Engineer: The target is a restriction endonuclease from a Chloroflexota bacterium: MSAPGPLDLPAVLSALAEQRPVFHSEADFQHALAWAIRERHPNMKVRLEYAVTLDGKRGHVDIRLDDADGPKVVELKYWTRELDLIVDDEEYRLREHGREPLARYDLWRDIARIERLIDDKLVGGGHIVALTNVQGYWNAGRPGTIDEGLRIHEGHVVHGSLSLSPKAKPGTTKGREKPIELRGSYVTRWRPYSQPAEVPGGEFRYLLLDVGAGLRAS

The starting nanobody, numbered sequentially along its chain, is: QVQLVESGGGPVEAGGSLRLSCAASGRTFSIATMAWFRQAPGKEREFLSVLSWESGSTSIADSVKGRFTMSRDPAKITVYLQMNGLKPEDTAVYYCAATDFPIVRGIPRARHFDDWGQGTQVTVSS

Predicted structure:
């Protein structure tokens, strides 16, 4: 099998959604996506939980991809609300992830980390894929919340220095006190993934953000 | 807890028709999926049909497709199994089942259902 061309995550995710409309966990999603990438792009090297070092600190990226165009990374988020269902004789029992302000902070922190990897010439580009059945991520929220500037709702433009509000309770922001400094400007747009059931939590959408976008356009 | 009561069974001649009913009561707001199964003597329960309560959509097992139809009356919280062209091999106890979560794609299994009726006997004479 030969690859049809450059990495096409929307196409990979569309095909994956037909086979796997829901996942047990972020790890399940990670493995399924890695397999789907490998199937569509058989010459691409795919590695999971790839070790990296930034500022002398060791960490990992969820997926590292290598092909003739050089290394790329994909970071994943799988945020759920409660949903119980059976798909193809397999039982799924999803729990509420919660803590949306912290999840939003962590997403932008991962974007900034990918920007640093690119700056250090460790990778040529990267992507974030956030998959969720929580409507609050793609809908606008109330003004004045601790995460107002971090929101990822449909059409939101995000750039510059991002932080949780200094008015947040200290326990809420522990470990997330630092502002996130973005080099790029991002527009958050949600795409449909699946709707296995017509119940609360039965619709999934994904956010795809490209870091270093346009460098690989043919 | 949901209580299910089947009715409409009985003797019928081959080629005949019956309509089974299953009325639900109790905590019926939690029902997401309802199904019909049957169990012939000495055999395991066999899936026949399933209905998604939210959408009203149904699916029918291949073995009875074209002869059996599932439907509902939301006002009465009741599902039906219309059985046409009955054969002696359709002789069985017919069960209604319910669960509070969606079951999509694949063949629903008896273990997926939390609430069961006591069953109604259908006997098809040759």
């Amino acid at each position: 099998m030969s690859a049809p061309g450059p990495l096409d995550l929307p196409a990979v995710l569309s095909a994956l959604a037909e086979q796997r409309p829901v996942f047990h966990s972020e790890a399940d999603f990670q493995h399924a996506l890695a397999w789907a990438i490998r199937e569509r792009h058989p010459n691409m090297k795919v590695r999971l939980e790839y070790a990296v070092t930034l500022d002398g600190k060791r960490g990992h990226v969820d997926i590292r991809l290598d092909d003739a165009d050089g290394p790329k990374v994909v970071e994943l988020k799988y945020w759920t609300r409660e949903l119980d269902l059976i798909v193809d004789d397999e039982e799924y029992r999803l729990r509420e992830h919660g803590r949306e302000p912290l999840a939003r902070y962590d997403l932008w922190r991962d974007i900034a980390r990918i920007e640093r990897l690119i700056d250090d010439k460790l990778v040529g580009g990267g992507h974030i894929v956030a998959l969720t059945n929580v409507q609050g991520y793609w809908n606008a929220g109330r003004p004045g919340t601790i995460d107002e500037g971090l929101r990822i709702h449909e059409g939101h433009v995000v750039h510059g220095s991002l932080s949780l509000s200094p008015k947040a309770k200290p326990g809420t922001t522990k470990g997330r006190e630092k502002p996130i400094e973005l080099r790029g400007s991002y527009v958050t747009r949600w795409r449909p993934y699946s709707q296995p059931a017509e119940v609360p939590g039965g619709e999934f959408r994904y956010l795809l953000l490209d870091v270093g976008a346009g460098l690989r356009a043919s | 807890q949901v209580q299910l009561v089947e009715s409409g069974g009985g003797p019928v001649e081959a080629g005949g028709s019956l309509r089974l009913s299953c009325a639900a009561s109790g905590r019926t707001f939690s029902i997401a999926t309802m199904a019909w199964f049957r169990q012939a003597p000495g055999k395991e329960r066999e899936f026949l049909s399933v209905l998604s309560w939210e959408s009203g959509s149904t699916s029918i097992a291949d073995s009875v497709k074209g002869r059996f139809t599932m439907s509902r009356d939301p006002a009465k919280i009741t599902v039906y199994l219309q059985m046409n062209g009955l054969k002696p091999e359709d002789t069985a106890v017919y069960y209604c089942a319910a669960t509070d979560f969606p079951i999509v794609r694949g063949i629903p299994r008896a273990r997926h259902f939390d609430d069961w009726g006591q069953g109604t006997q259908v006997t098809v004479s040759s």

Analyst: All structures and outcomes here are computed predictions, and none is confirmed by experiment.

Engineer: Could Pro102→Tyr, in the binder's CDR3, give it a tighter hold on the target?

Analyst: Yes, a tighter predicted hold, and the change is kept. Like proline, tyrosine touches target Leu85 and Val199 and makes a backbone hydrogen bond with Ile86. It trades Ala197 for Leu83 and adds a backbone bond with Asp84. Proline lacks a backbone NH, so replacing it probably extends the pairing with this target strand.

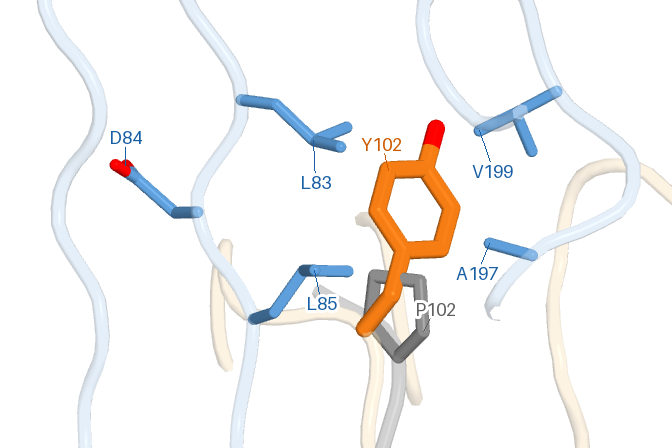
Pro102→Tyr, with the old side chain gray, the new one orange, and target residues including Leu83, Asp84 and Val199 blue. In every panel, a dashed line is a polar contact in that particular model; the text counts only contacts that most of the models share.

Engineer: How would you rate Arg111→Ser, further along CDR3?

Analyst: Most likely neutral for predicted binding, so arginine stays. Its salt bridge with target Asp89 disappears and serine makes no lasting contact, which suggests that this bridge is dispensable.

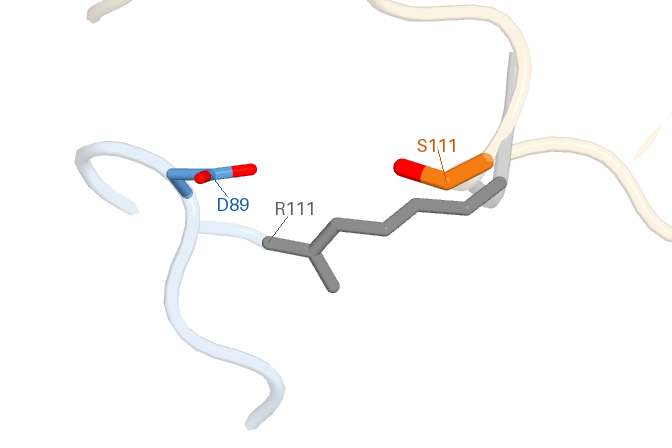
Arg111→Ser beside target Asp89.

Engineer: Is Phe101→Ile, also in CDR3, a gain, a loss or neutral?

Analyst: Neutral, as modelled, and it is not adopted. Phenylalanine lies against target Asp84, Leu85, Ile86, Glu91 and Arg93, and isoleucine reaches all but Arg93. An aromatic ring appears optional here.

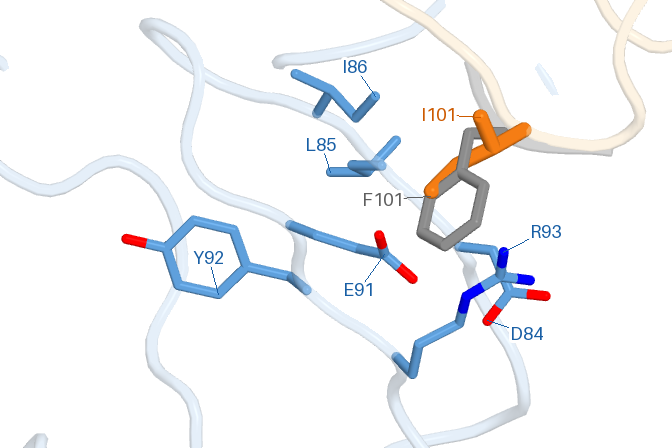
Phe101→Ile with target Asp84 to Ile86 and Glu91 to Arg93.

Engineer: How does Phe101→Leu stack up against the best design so far?

Analyst: Behind it in predicted binding, although leucine touches the same target residues as phenylalanine. Binder Tyr102 loses target Leu83, and binder Val104 loses its backbone bond with target Asp88. Both losses also occur with isoleucine, so the contacts don't explain the difference.

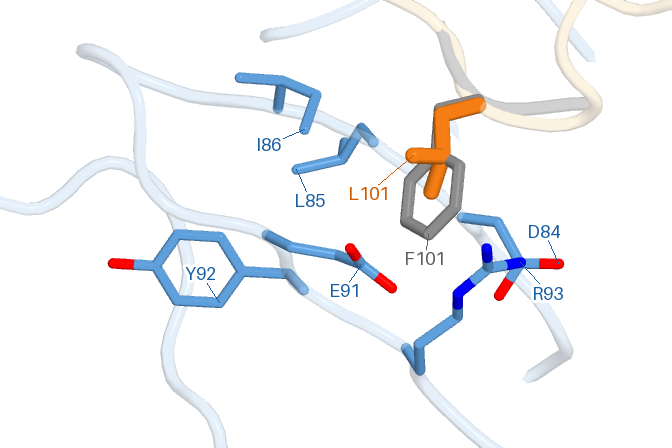
Phe101→Leu with target Asp84 to Ile86 and Glu91 to Arg93.

Engineer: Could Arg109→Asp in CDR3 tighten the hold?

Analyst: No, the computed hold stays similar, and arginine remains. A salt bridge with target Asp89 gives way to two negative charges close together. Meanwhile, binder Asp100 gains a salt bridge with target Arg93. That may compensate, or position 109 may simply contribute little.

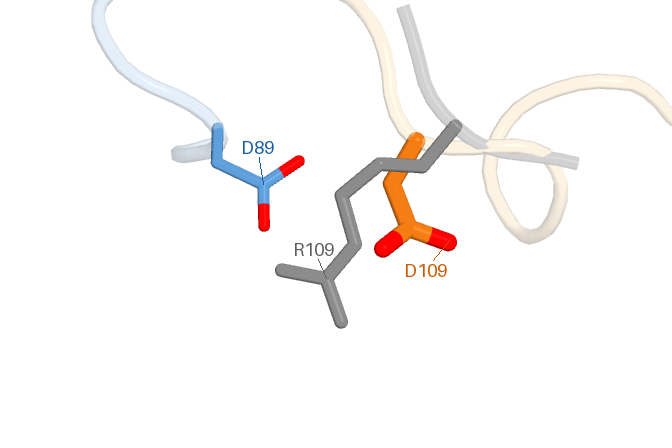
Arg109→Asp beside target Asp89.

Engineer: What is your rating of Val104→Tyr in CDR3?

Analyst: Most likely beneficial, by the prediction, and it carries forward alongside Tyr102. Tyrosine keeps valine's backbone bonds with target Ile86 and Asp88 and its contacts with Val87 and Pro196, while also reaching Pro21. Aromatic rings sit well against prolines, so fuller packing against these two target loops is a plausible reason.

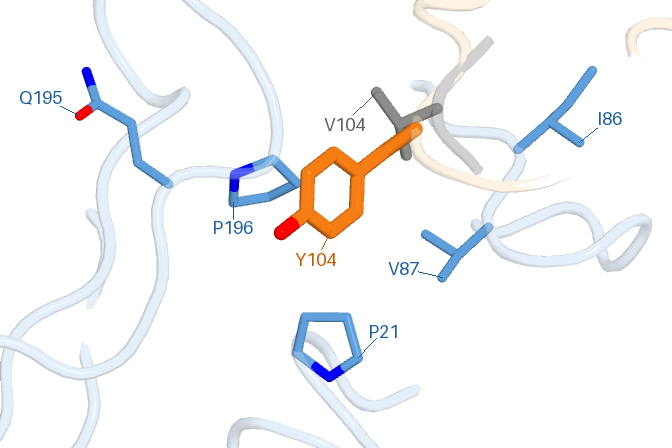
Val104→Tyr among target Pro21, Val87 and Pro196.

Engineer: Would you label Tyr102→Asp a gain, a loss or neutral?

Analyst: A large predicted loss. In the best design so far, Tyr102 rests against target Leu83, Ala197 and Val199. Aspartate retains the backbone bonds but, of those three, touches only Ala197. A short, charged side chain probably suits this hydrophobic patch poorly, especially with acidic target residues nearby.

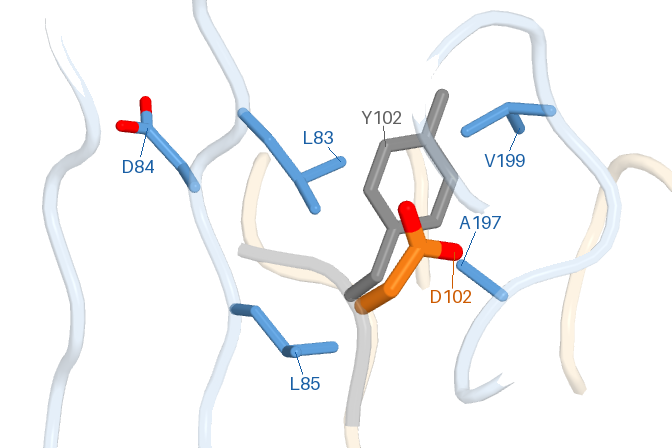
Tyr102→Asp with target Leu83, Asp84, Ala197 and Val199.

Engineer: Where does Tyr102→Phe stand against the best design so far?

Analyst: Roughly level in modelled binding, so tyrosine stays. Phenylalanine reproduces both the packing and the backbone bonds, which implies that the hydroxyl adds little.

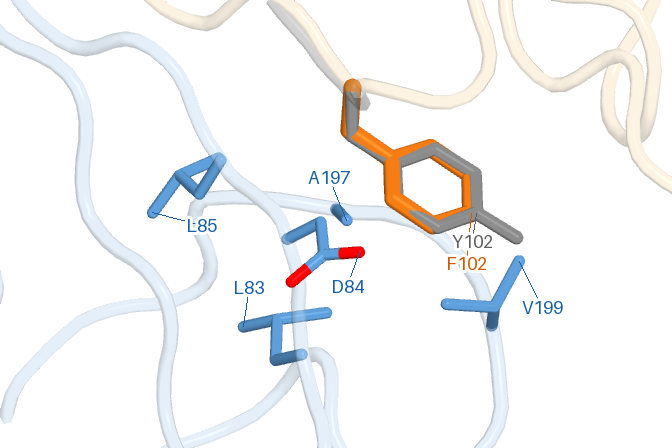
Tyr102→Phe with target Leu83, Ala197 and Val199.

Engineer: Could Tyr102→Arg give a firmer grip?

Analyst: No, the expected grip is similar, and tyrosine again stays. Arginine loses target Leu83 and Ala197 but keeps Val199 and the backbone bonds. Its long carbon stem may partly stand in for the ring, as aspartate cannot. New bonds elsewhere, including one from binder His112 to target Glu91, may also help.

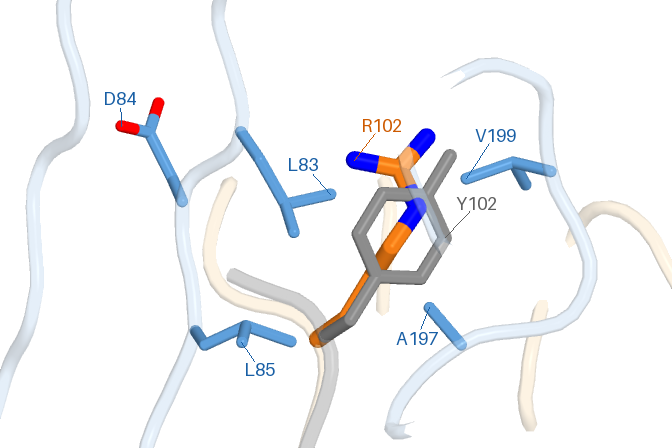
Tyr102→Arg with target Leu83, Asp84, Ala197 and Val199.

Engineer: How do you rate Arg111→Phe?

Analyst: Most likely harmful to predicted binding. The salt bridge with target Asp89 goes, and phenylalanine finds no stable partner on the target. Serine loses that bridge without penalty, so the bulky hydrophobic ring may be the problem, though the contacts don't show how.

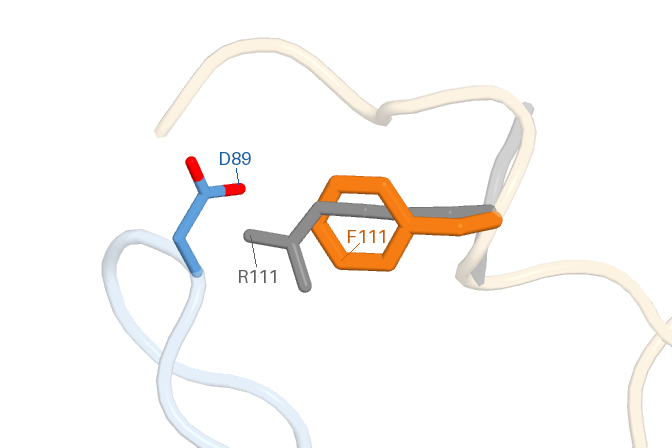
Arg111→Phe beside target Asp89.

Engineer: Is the candidate combining Ser57→Arg in CDR2 with Phe101→Arg a gain, a loss or neutral?

Analyst: A predicted gain, and both changes are kept. Ser57 only grazes target Glu198, whereas Arg57 forms a salt bridge with it. Arg101 preserves phenylalanine's contacts and adds a bridge with target Glu91, despite lying near the positive Arg93, which now pairs with binder Asp100. Both arginines plausibly complement the acidic surface, but neither appears alone, so the credit can't be divided.

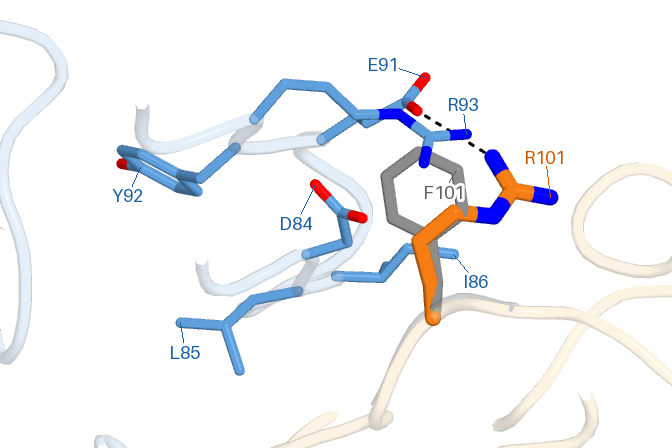
Phe101→Arg with target Asp84, Ile86, Glu91 and Arg93.

Engineer: How does Tyr104→Thr compare with the best design so far?

Analyst: It falls behind in computed binding. Threonine keeps the strand pairing and the contacts with target Val87 and Pro196, even adding a hydrogen bond to the Pro196 backbone. Like valine, however, it misses Pro21, which supports the idea that the ring's reach matters.

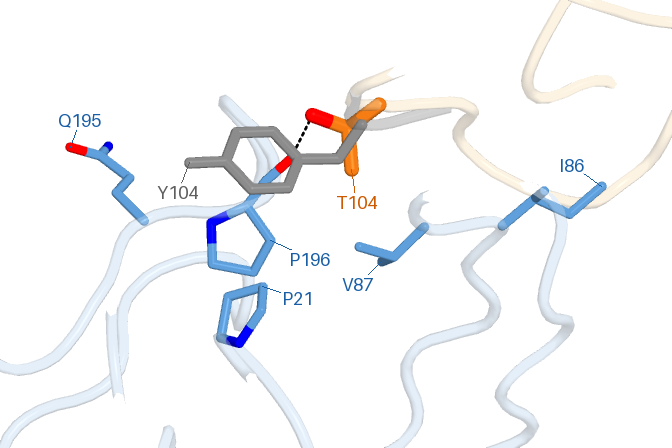
Tyr104→Thr among target Pro21, Val87 and Pro196.

Engineer: Could Tyr104→Glu strengthen the hold?

Analyst: No, the predicted hold is looser. Glutamate touches target Ala197 and bonds to the Glu198 backbone, giving up Pro21, Val87 and Pro196 along with the backbone bonds to Ile86 and Asp88. A carboxylate seems ill suited to the largely nonpolar spot that tyrosine fills.

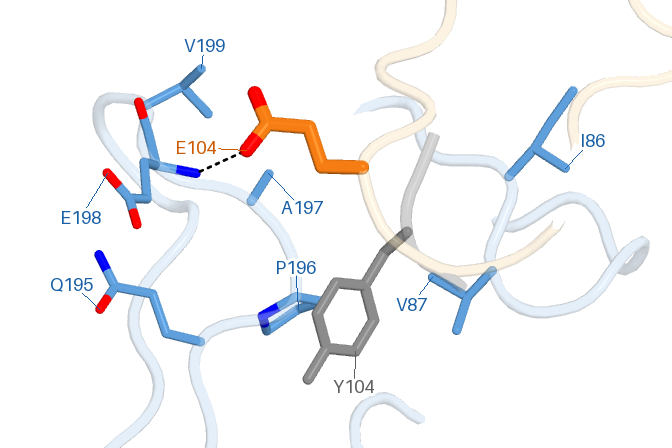
Tyr104→Glu with target Ile86, Val87 and Gln195 to Val199.

Engineer: How would you rate Arg101→Leu together with Ile103→Arg, both in CDR3?

Analyst: Most likely harmful, as modelled. Leucine keeps the packing at 101 but cannot form the salt bridge with target Glu91. Ile103 sits against target Ile86, whereas arginine only brushes Ile86 and Pro196. Either the lost charge pair or the lost hydrophobic contact could be responsible, or both.

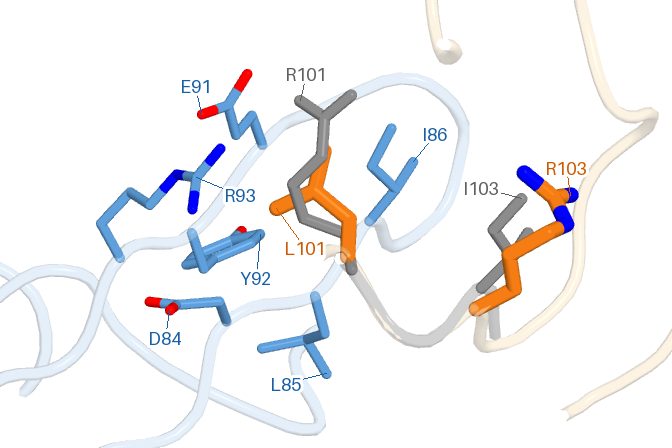
Arg101→Leu and Ile103→Arg with target Ile86, Glu91 and Arg93.

Engineer: Gain, loss or neutral for His112→Lys in CDR3?

Analyst: A loss in expected binding. Both residues touch target Ile86 and Asp89, but histidine hydrogen-bonds to the Asp89 side chain, while lysine bonds to its backbone. The compact ring may fit better than a flexible chain, even a positively charged one.

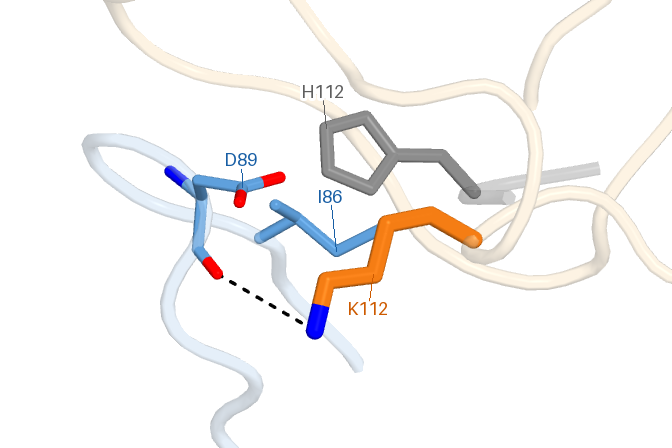
His112→Lys beside target Ile86 and Asp89.

Engineer: How does Phe29→Ser, in CDR1, stack up against the best design so far?

Analyst: Roughly level in predicted binding, and it is not adopted. Neither residue makes a persistent contact with the target, which probably explains the indifference.

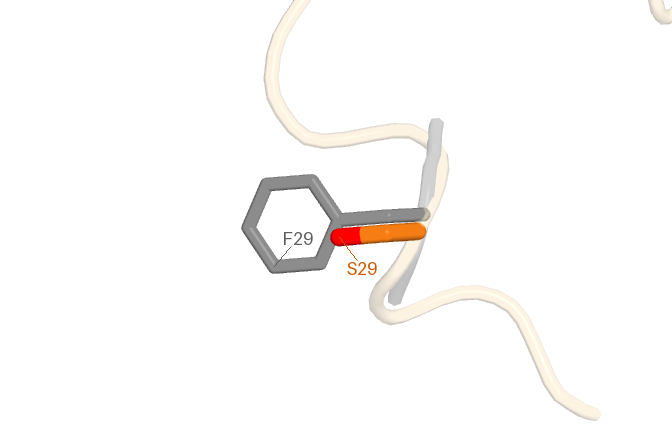
Phe29→Ser, with no target residue close enough to be drawn.

Engineer: Which design is best overall?

Analyst: The one carrying Ser57→Arg, Phe101→Arg, Pro102→Tyr and Val104→Tyr. It is predicted to bind far better than the start, with a confidently modelled interface. Its sequence is: QVQLVESGGGPVEAGGSLRLSCAASGRTFSIATMAWFRQAPGKEREFLSVLSWESGRTSIADSVKGRFTMSRDPAKITVYLQMNGLKPEDTAVYYCAATDRYIYRGIPRARHFDDWGQGTQVTVSS

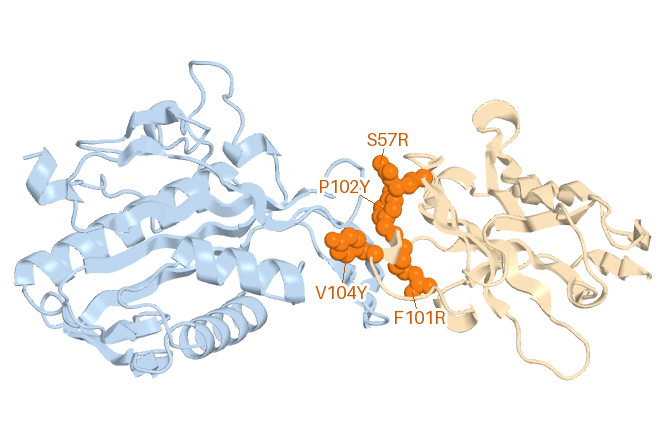
The final complex, with the target pale blue, the binder pale orange and side chains that differ from the start as orange spheres.

Engineer: What does this target want from a binder?

Analyst: The predictions favor a CDR3 whose backbone pairs with target Asp84, Ile86 and Asp88. Binder position 102 does best with a backbone NH and a large side chain reaching target Val199, whether tyrosine, phenylalanine or arginine. At 104 they favor tyrosine, spanning target Pro21, Val87 and Pro196.

Around that core, they favor arginines at 57 and 101, taken together, facing target Glu198 and Glu91, and histidine at 112 facing Asp89. Binder Ile103 covers target Ile86, and binder Arg105 bridges to target Asp88, though neither is varied alone. The salt bridges from 109 and 111 each seem dispensable.

The predictions argue against proline or especially aspartate at 102, small or acidic residues at 104, leucine at 101 with or without arginine at 103, phenylalanine at 111 and lysine at 112.